Q: The target is an FMN reductase from Thermodesulfobacteriota: MKICTLLGSAKKKGNTGTALGWIEAELESLGHEVARIHLNNTSIHGCLGCAKCRENPDEIACVQKDEALDVMERMILSDGVLFASPIYFWGFPAQMKLLIDRCFSLVTNYHKPGHTSLMEGKRVGLLVTGGDAFEQNAEGMFTAFERFADFLLARKQGGLYLAGCSDPSAFSDVEKEKAVALARSLVG

The starting binder is a nanobody: QVQLQESGGGLVQPGGSLRLSCSASGSGERIIEMGWYRQALGKQRELVANIFTGGLADYIDSVKGRFTISRDNAKNMVYLQMNSLKPEDTAVYFCNAVARNLANRRRKNDYWGQGTQVTVSS

Computed backbone of the complex, before any changes:
Amino acid sequence: MKICTLLGSAKKKGNTGTALGWIEAELESLGHEVARIHLNNTSIHGCLGCAKCRENPDEIACVQKDEALDVMERMILSDGVLFASPIYFWGFPAQMKLLIDRCFSLVTNYHKPGHTSLMEGKRVGLLVTGGDAFEQNAEGMFTAFERFADFLLARKQGGLYLAGCSDPSAFSDVEKEKAVALARSLVG
Amino acid sequence: QVQLQESGGGLVQPGGSLRLSCSASGSGERIIEMGWYRQALGKQRELVANIFTGGLADYIDSVKGRFTISRDNAKNMVYLQMNSLKPEDTAVYFCNAVARNLANRRRKNDYWGQGTQVTVSS
Repeated sequence: MKICTLLGSAKKKGNTGTALGWIEAELESLGHEVARIHLNNTSIHGCLGCAKCRENPDEIACVQKDEALDVMERMILSDGVLFASPIYFWGFPAQMKLLIDRCFSLVTNYHKPGHTSLMEGKRVGLLVTGGDAFEQNAEGMFTAFERFADFLLARKQGGLYLAGCSDPSAFSDVEKEKAVALARSLVG
Repeated sequence: QVQLQESGGGLVQPGGSLRLSCSASGSGERIIEMGWYRQALGKQRELVANIFTGGLADYIDSVKGRFTISRDNAKNMVYLQMNSLKPEDTAVYFCNAVARNLANRRRKNDYWGQGTQVTVSS
């Protein structure tokens, strides 16, 4: 399969990037093609709320010409997309949220007959890293992601929250095994 | 359909530079992504760099900082500027395009050029 990974952290080699690297290595060892996009290195602006993208459901019809269009084209060219980010204030960091908002252009007729998506049937997964436990911290982020995946008509292939790490050197084989399991669930 | 024409290959000394060019022509499809792959003798074809319509570009680690991919959307051209060339860069370089069919927009097609030889030796 062709897998797109989206890294939403500011740090290339922080906790999220390290755990994502384990997932990518496992996917490659299983024979999948993997391409990472580090969203902090992209020029993506917020959605204008103009609804002009609603005129053509068969392509990304957003009128705002920036790198969000390129990222979304990579997503629809892929068989699966893994979203990887730290948790900031109980949700997605700004870098990831910019892209998520622009994905409105991928879908037509939400909550109506004829609901369609350019991501329909594609596999999606979520990797999140944070300092605190999952409880009273990350539940809302994972709920929001499930709603986003449903909006896209995507196949939800799993999520993983890695808690309690101050830096990548604190990770153990347990966290790596969980990352490997997510990689296998994404393509399973 | 899309047709690709490469140019710019050749023989160069280590540390030298080459610029590869690829033109795309055809109708009935919208090109989404263009890129360069290479195949060394006895090895599998590998991605070198790619670029999307909006300018988002990716490189394999071994060429980062030495190679630059660029695109002229008005002319449907893609370029690969290769600096600080090494003997391990010796390969046939293939232009690639990924296009979406305008009549069946769920279909994506890969198109390939014939290849241009790059040889880095003293």

How does it sit on the target?

A: It has no reliably placed binding position. Every structure and statement about binding here comes from computer prediction, not measurement. Residues are numbered sequentially along each chain, without an antibody numbering scheme.

Q: What does mutating the binder's Asp58 to Asn, in CDR2, do?

A: The mutant is predicted to bind worse. It gives up a negative charge while keeping its shape, but neither version settles on the target, so contacts cannot explain the drop. The start remains the working design.

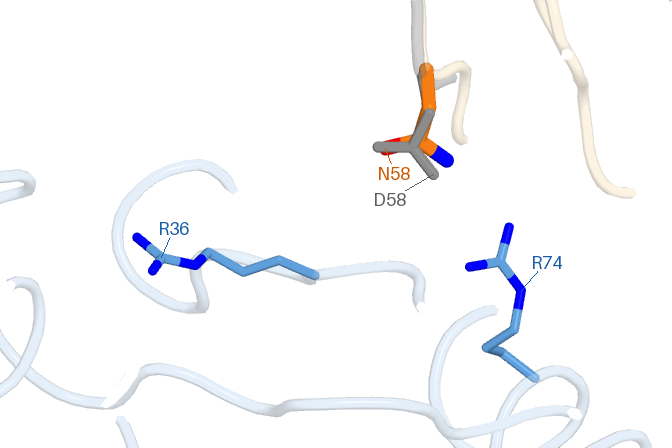
Asp58 to Asn with target Arg36 and Arg74; close-ups show the old side chain in gray, the new in orange and target residues in blue. Each close-up shows one of several predicted models, with close polar atoms joined by dashes; the description keeps to bonds found in a majority of the models.

Q: And Arg100 to Gln, in CDR3?

A: Predicted affinity falls, so Arg stays. The lost positive charge may matter, but the placement is too uncertain, before and after, to name a partner for it.

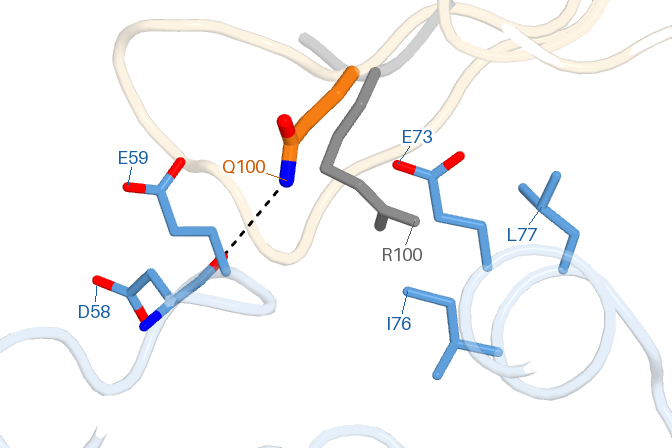
Arg100 to Gln, with target residues including Glu73, Ile76 and Leu77.

Q: What about Lys108 to Thr, also in CDR3?

A: This mutant is predicted to bind better and becomes the working design. The nanobody now takes up a definite position, with Thr108 resting against the target's Leu77. A short, uncharged side chain with a methyl group plausibly suits that hydrophobic neighbor better than a long, charged one.

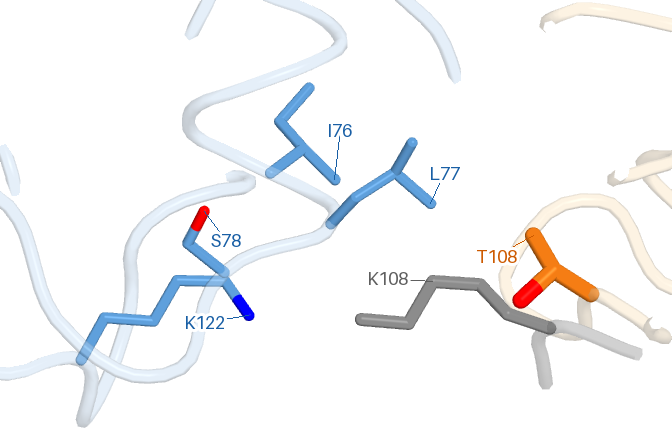
Lys108 to Thr, with target Ile76, Leu77, Ser78 and Lys122.

Q: How does Arg106 to Tyr, in the same loop, fare?

A: It is predicted to bind far more weakly and is dropped. Arg106 hydrogen-bonds to the backbone of the target's Pro57 and forms a salt bridge with the target's Asp58. With Tyr, the whole placement becomes uncertain. A stiff, neutral ring seems a poor substitute for a flexible, positive side chain beside this acidic loop.

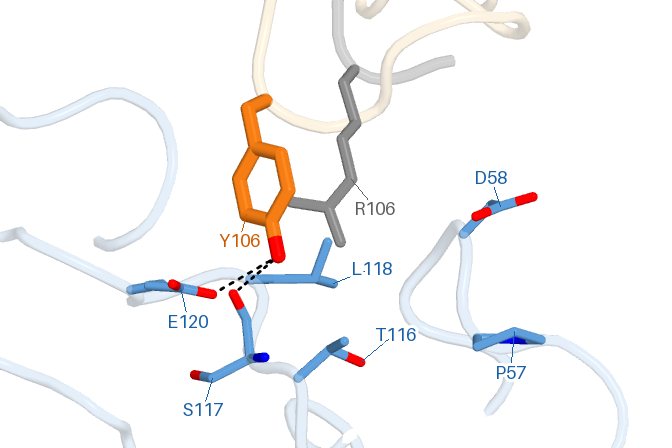
Arg106 to Tyr, with target residues including Pro57, Asp58 and Leu118.

Q: What happens with Arg100 to Lys?

A: The mutant scores below the working design, so Arg stays. Both residues form a salt bridge with the target's Glu73, so that contact does not explain the difference. Arginine's broad, flat tip may offer better hydrogen-bonding geometry than lysine's single amino group.

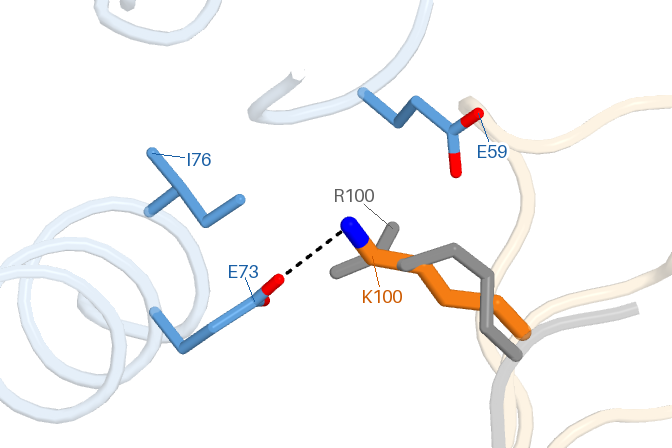
Arg100 to Lys, with target Glu59, Glu73 and Ile76.

Q: And Gly54 to Met, in CDR2?

A: Predicted affinity rises, and the mutation is carried forward. Gly54 offers only a backbone hydrogen bond to the target's Asp70. Met keeps it and lies across the target's Lys65, Asp66, Glu67, Leu69 and Asp70, while the binder's Thr53 gains its own backbone bond to Asp70. The flexible side chain probably helps by covering surface that glycine cannot reach.

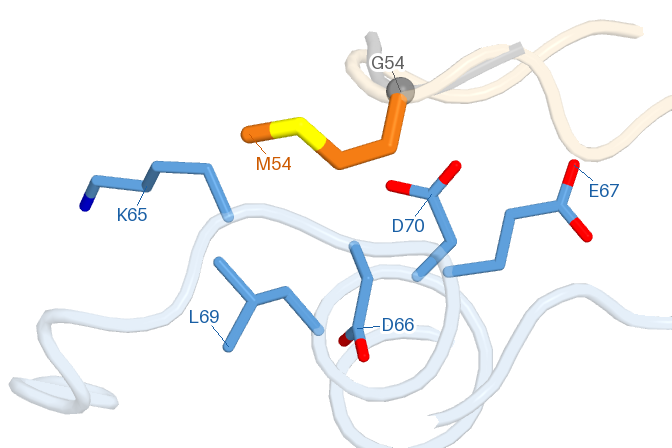
Gly54 to Met, with target Lys65, Asp66, Glu67, Leu69 and Asp70.

Q: What does Arg106 to Lys do?

A: Predicted binding is about the same, and Arg is retained. In this model Arg106 only grazes the target's Pro57, Asp58, Thr116, Ser117 and Leu118, and Lys makes no lasting contact. Taken with the Tyr mutant, this suggests that positive charge or flexibility matters more here than a particular bond.

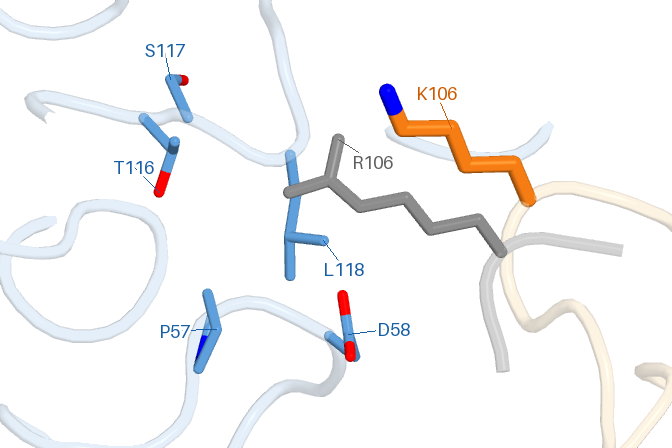
Arg106 to Lys, with target Pro57, Asp58, Thr116, Ser117 and Leu118.

Q: What about Glu33 to Leu, in CDR1?

A: The mutant is predicted to bind more tightly and takes over as the working design. Either residue just brushes the target's Leu77, so no new contact accounts for the gain. A nonpolar side chain may simply be easier to accommodate beside a leucine than a carboxylate, which prefers water.

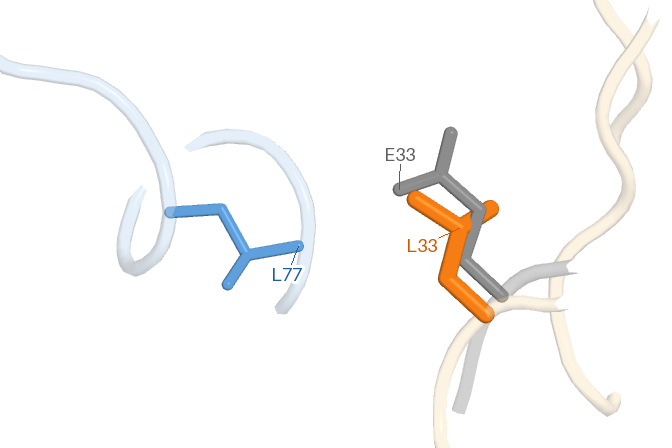
Glu33 to Leu, with target Leu77.

Q: How does Leu56 to Tyr, in CDR2, compare?

A: It scores level with the working design, so Leu stays. Leu56 lies against the target's Asp70 and Val71. Tyr keeps Asp70 and trades Val71 for Ile37, Thr42 and Glu67. Both make the backbone hydrogen bond to Asp70, and the ring's wider reach brings no evident benefit.

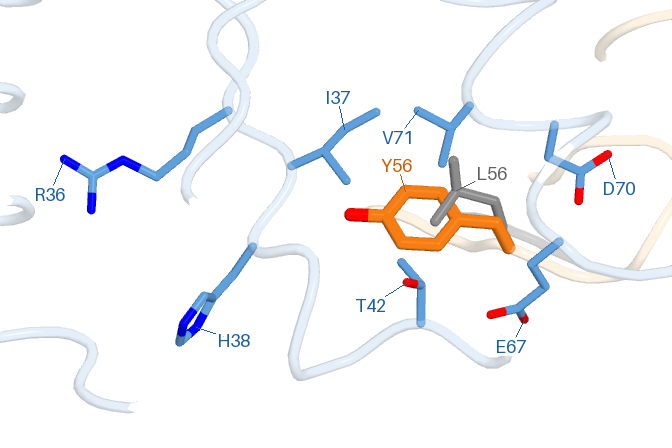
Leu56 to Tyr, with target residues including Ile37, Thr42, Glu67, Asp70 and Val71.

Q: And Leu33 to Asn?

A: This one is predicted to bind worse and is set aside. Contact with the target's Leu77 remains faint. Elsewhere, the binder's Arg30 gains a salt bridge to the target's Glu73, and the binder's Val98 meets Leu77, so the contacts do not explain the loss. Since neutral Asn and charged Glu both trail Leu, polarity itself may be the drawback.

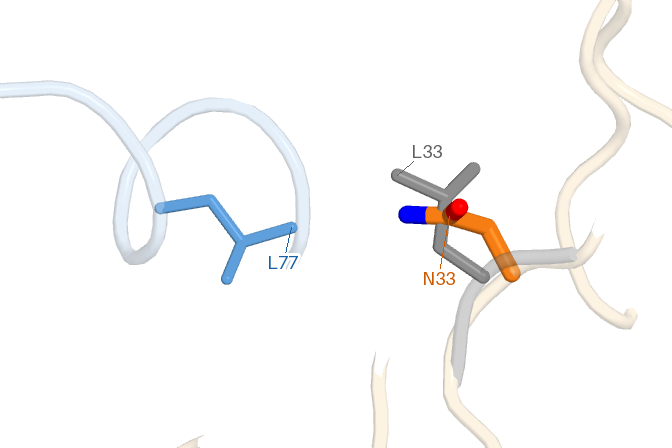
Leu33 to Asn, with target Leu77.

Q: What comes of changing the binder's Asp58 to Glu?

A: It scores above the working design and replaces it. Both acids form a salt bridge with the target's Arg74, and the extra methylene may let Glu reach it with less strain. A preference for an acid would also fit the Asn result, though that comes from a design with no settled position.

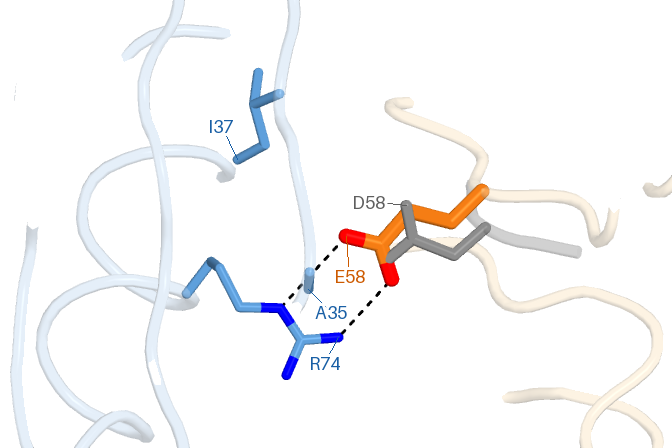
Asp58 to Glu, with target Ala35, Ile37 and Arg74.

Q: What about Arg100 to Ile?

A: The mutant is predicted to bind more weakly, so Arg remains. The salt bridge to the target's Glu73 disappears, and Ile finds no stable partner. The binder's Arg105 also loses its salt bridge to the target's Glu59, settling against Leu118 instead. With Gln and Lys also behind, this position appears to favor arginine's shape as well as its charge.

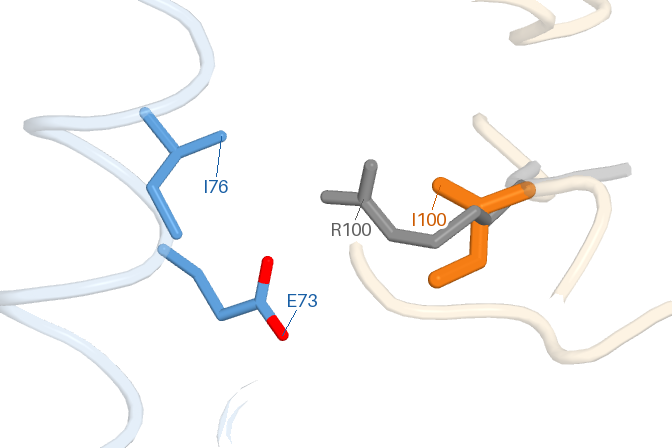
Arg100 to Ile, with target Glu73 and Ile76.

Q: What does Phe52 to Ile, in CDR2, do?

A: Predicted affinity falls sharply, and Phe is kept. Its ring lies along a target helix, against Asp70, Glu73, Arg74 and Leu77. Ile reaches only Asp70 and Arg74, and a new hydrogen bond from the binder's Asn50 to Arg74 does not compensate. Hydrophobicity alone seems insufficient without the ring's breadth.

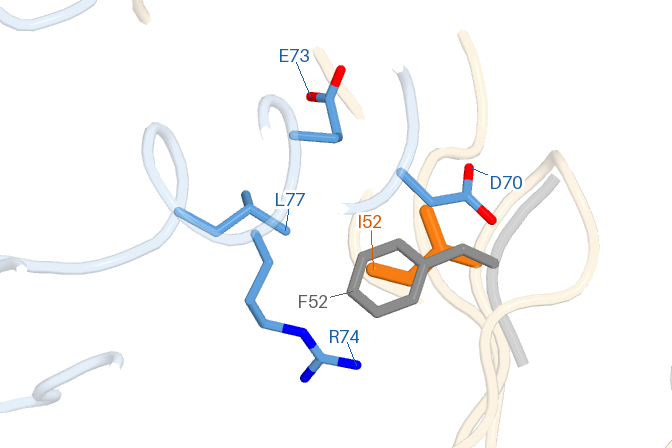
Phe52 to Ile, with target Asp70, Glu73, Arg74 and Leu77.

Q: And Phe52 to Arg?

A: It is predicted to bind far worse and is discarded. The ring's contacts give way to an uncertain placement of the whole nanobody. Although the target's Asp70 and Glu73 could attract a positive charge, its Arg74 and Leu77 are close too. The patch probably suits a flat, nonpolar face.

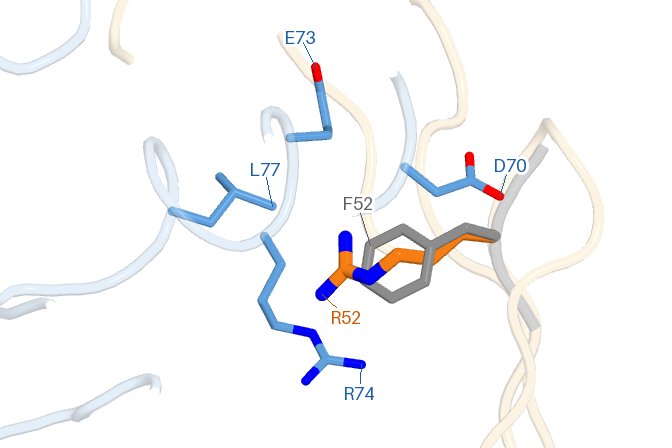
Phe52 to Arg, with target Asp70, Glu73, Arg74 and Leu77.

Q: How does Leu33 to Ile fare?

A: Predicted affinity is essentially unchanged, and Leu stays. Leu33 only skims the target's Arg74 and Leu77, whereas Ile sits firmly against Leu77. The binder's Thr108 gains contact with Leu77 too, but its Leu56 loses the target's Val71. Either aliphatic residue seems adequate at position 33.

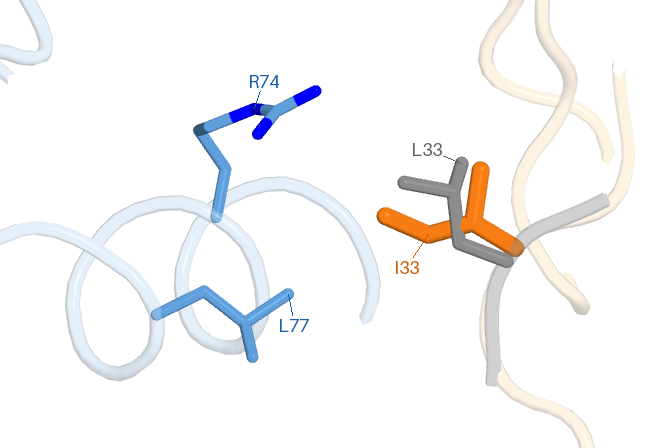
Leu33 to Ile, with target Arg74 and Leu77.

Q: What about Gly55 to Met, in CDR2?

A: The mutant scores about even with the working design and is not adopted. Position 55 keeps its backbone hydrogen bond to the target's Asp70, but the side chain adds no contact. Meanwhile, the binder's Thr53 loses its bond to Asp70, and its Leu56 loses Val71, at no clear cost.

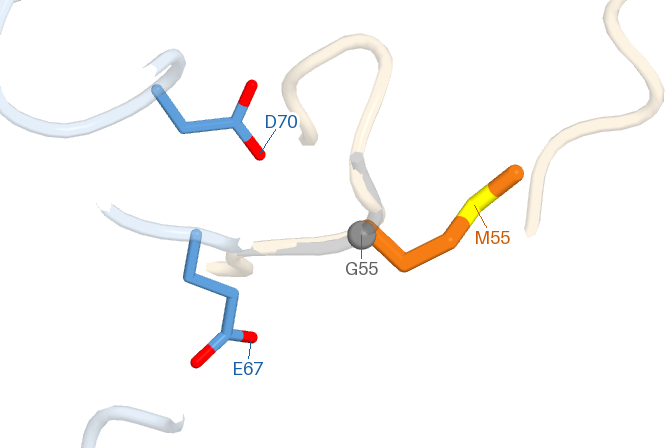
Gly55 to Met, with target Glu67 and Asp70.

Q: Which design comes out best overall?

A: The one carrying Glu33 to Leu, Gly54 to Met, Asp58 to Glu and Lys108 to Thr. It is predicted to bind far better than the start, with a confidently modelled interface.

Its sequence is: QVQLQESGGGLVQPGGSLRLSCSASGSGERIILMGWYRQALGKQRELVANIFTMGLAEYIDSVKGRFTISRDNAKNMVYLQMNSLKPEDTAVYFCNAVARNLANRRRTNDYWGQGTQVTVSS

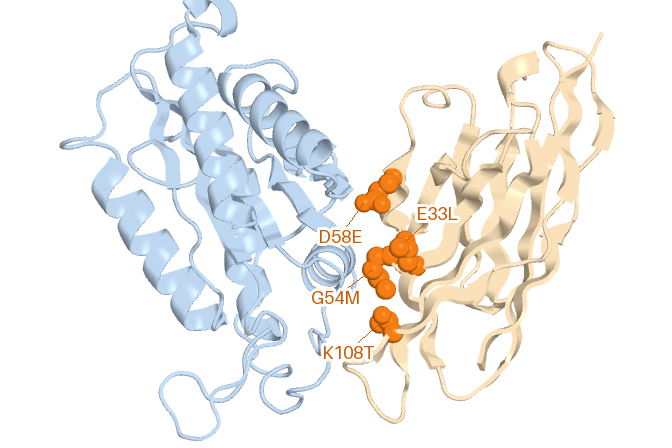
The final complex, with the target in pale blue, the binder in pale orange and side chains that differ from the start as orange spheres.

Q: What does this target want from a binder?

A: The predictions favor a binder that covers the helical surface from the target's Glu67 to Leu77, mainly through CDR2. The backbone of binder residues 53 to 56 hydrogen-bonds to the target's Asp70. An aromatic Phe52 lies along the helix, Met54 extends the coverage toward the target's Lys65 and Leu69, and position 56 accepts Leu or Tyr. Near the target's Leu77, which the binder's Ile32 contacts, they favor Leu or Ile at 33 and Thr over Lys at 108.

Around that core, they favor matched charges: the binder's Glu58 with the target's Arg74, and its Arg100 with Glu73. The target's acidic loop meets more arginines, with the binder's Arg30 and Arg105 at Glu59 and its Arg106 at the target's Asp58, although Lys does about as well at 106.

The models argue against replacing the ring at 52, swapping Arg100 even for Lys, removing the acid at binder position 58, or placing a polar residue at 33 or Tyr at 106. Extra bulk at 55 or 56 brings no predicted gain.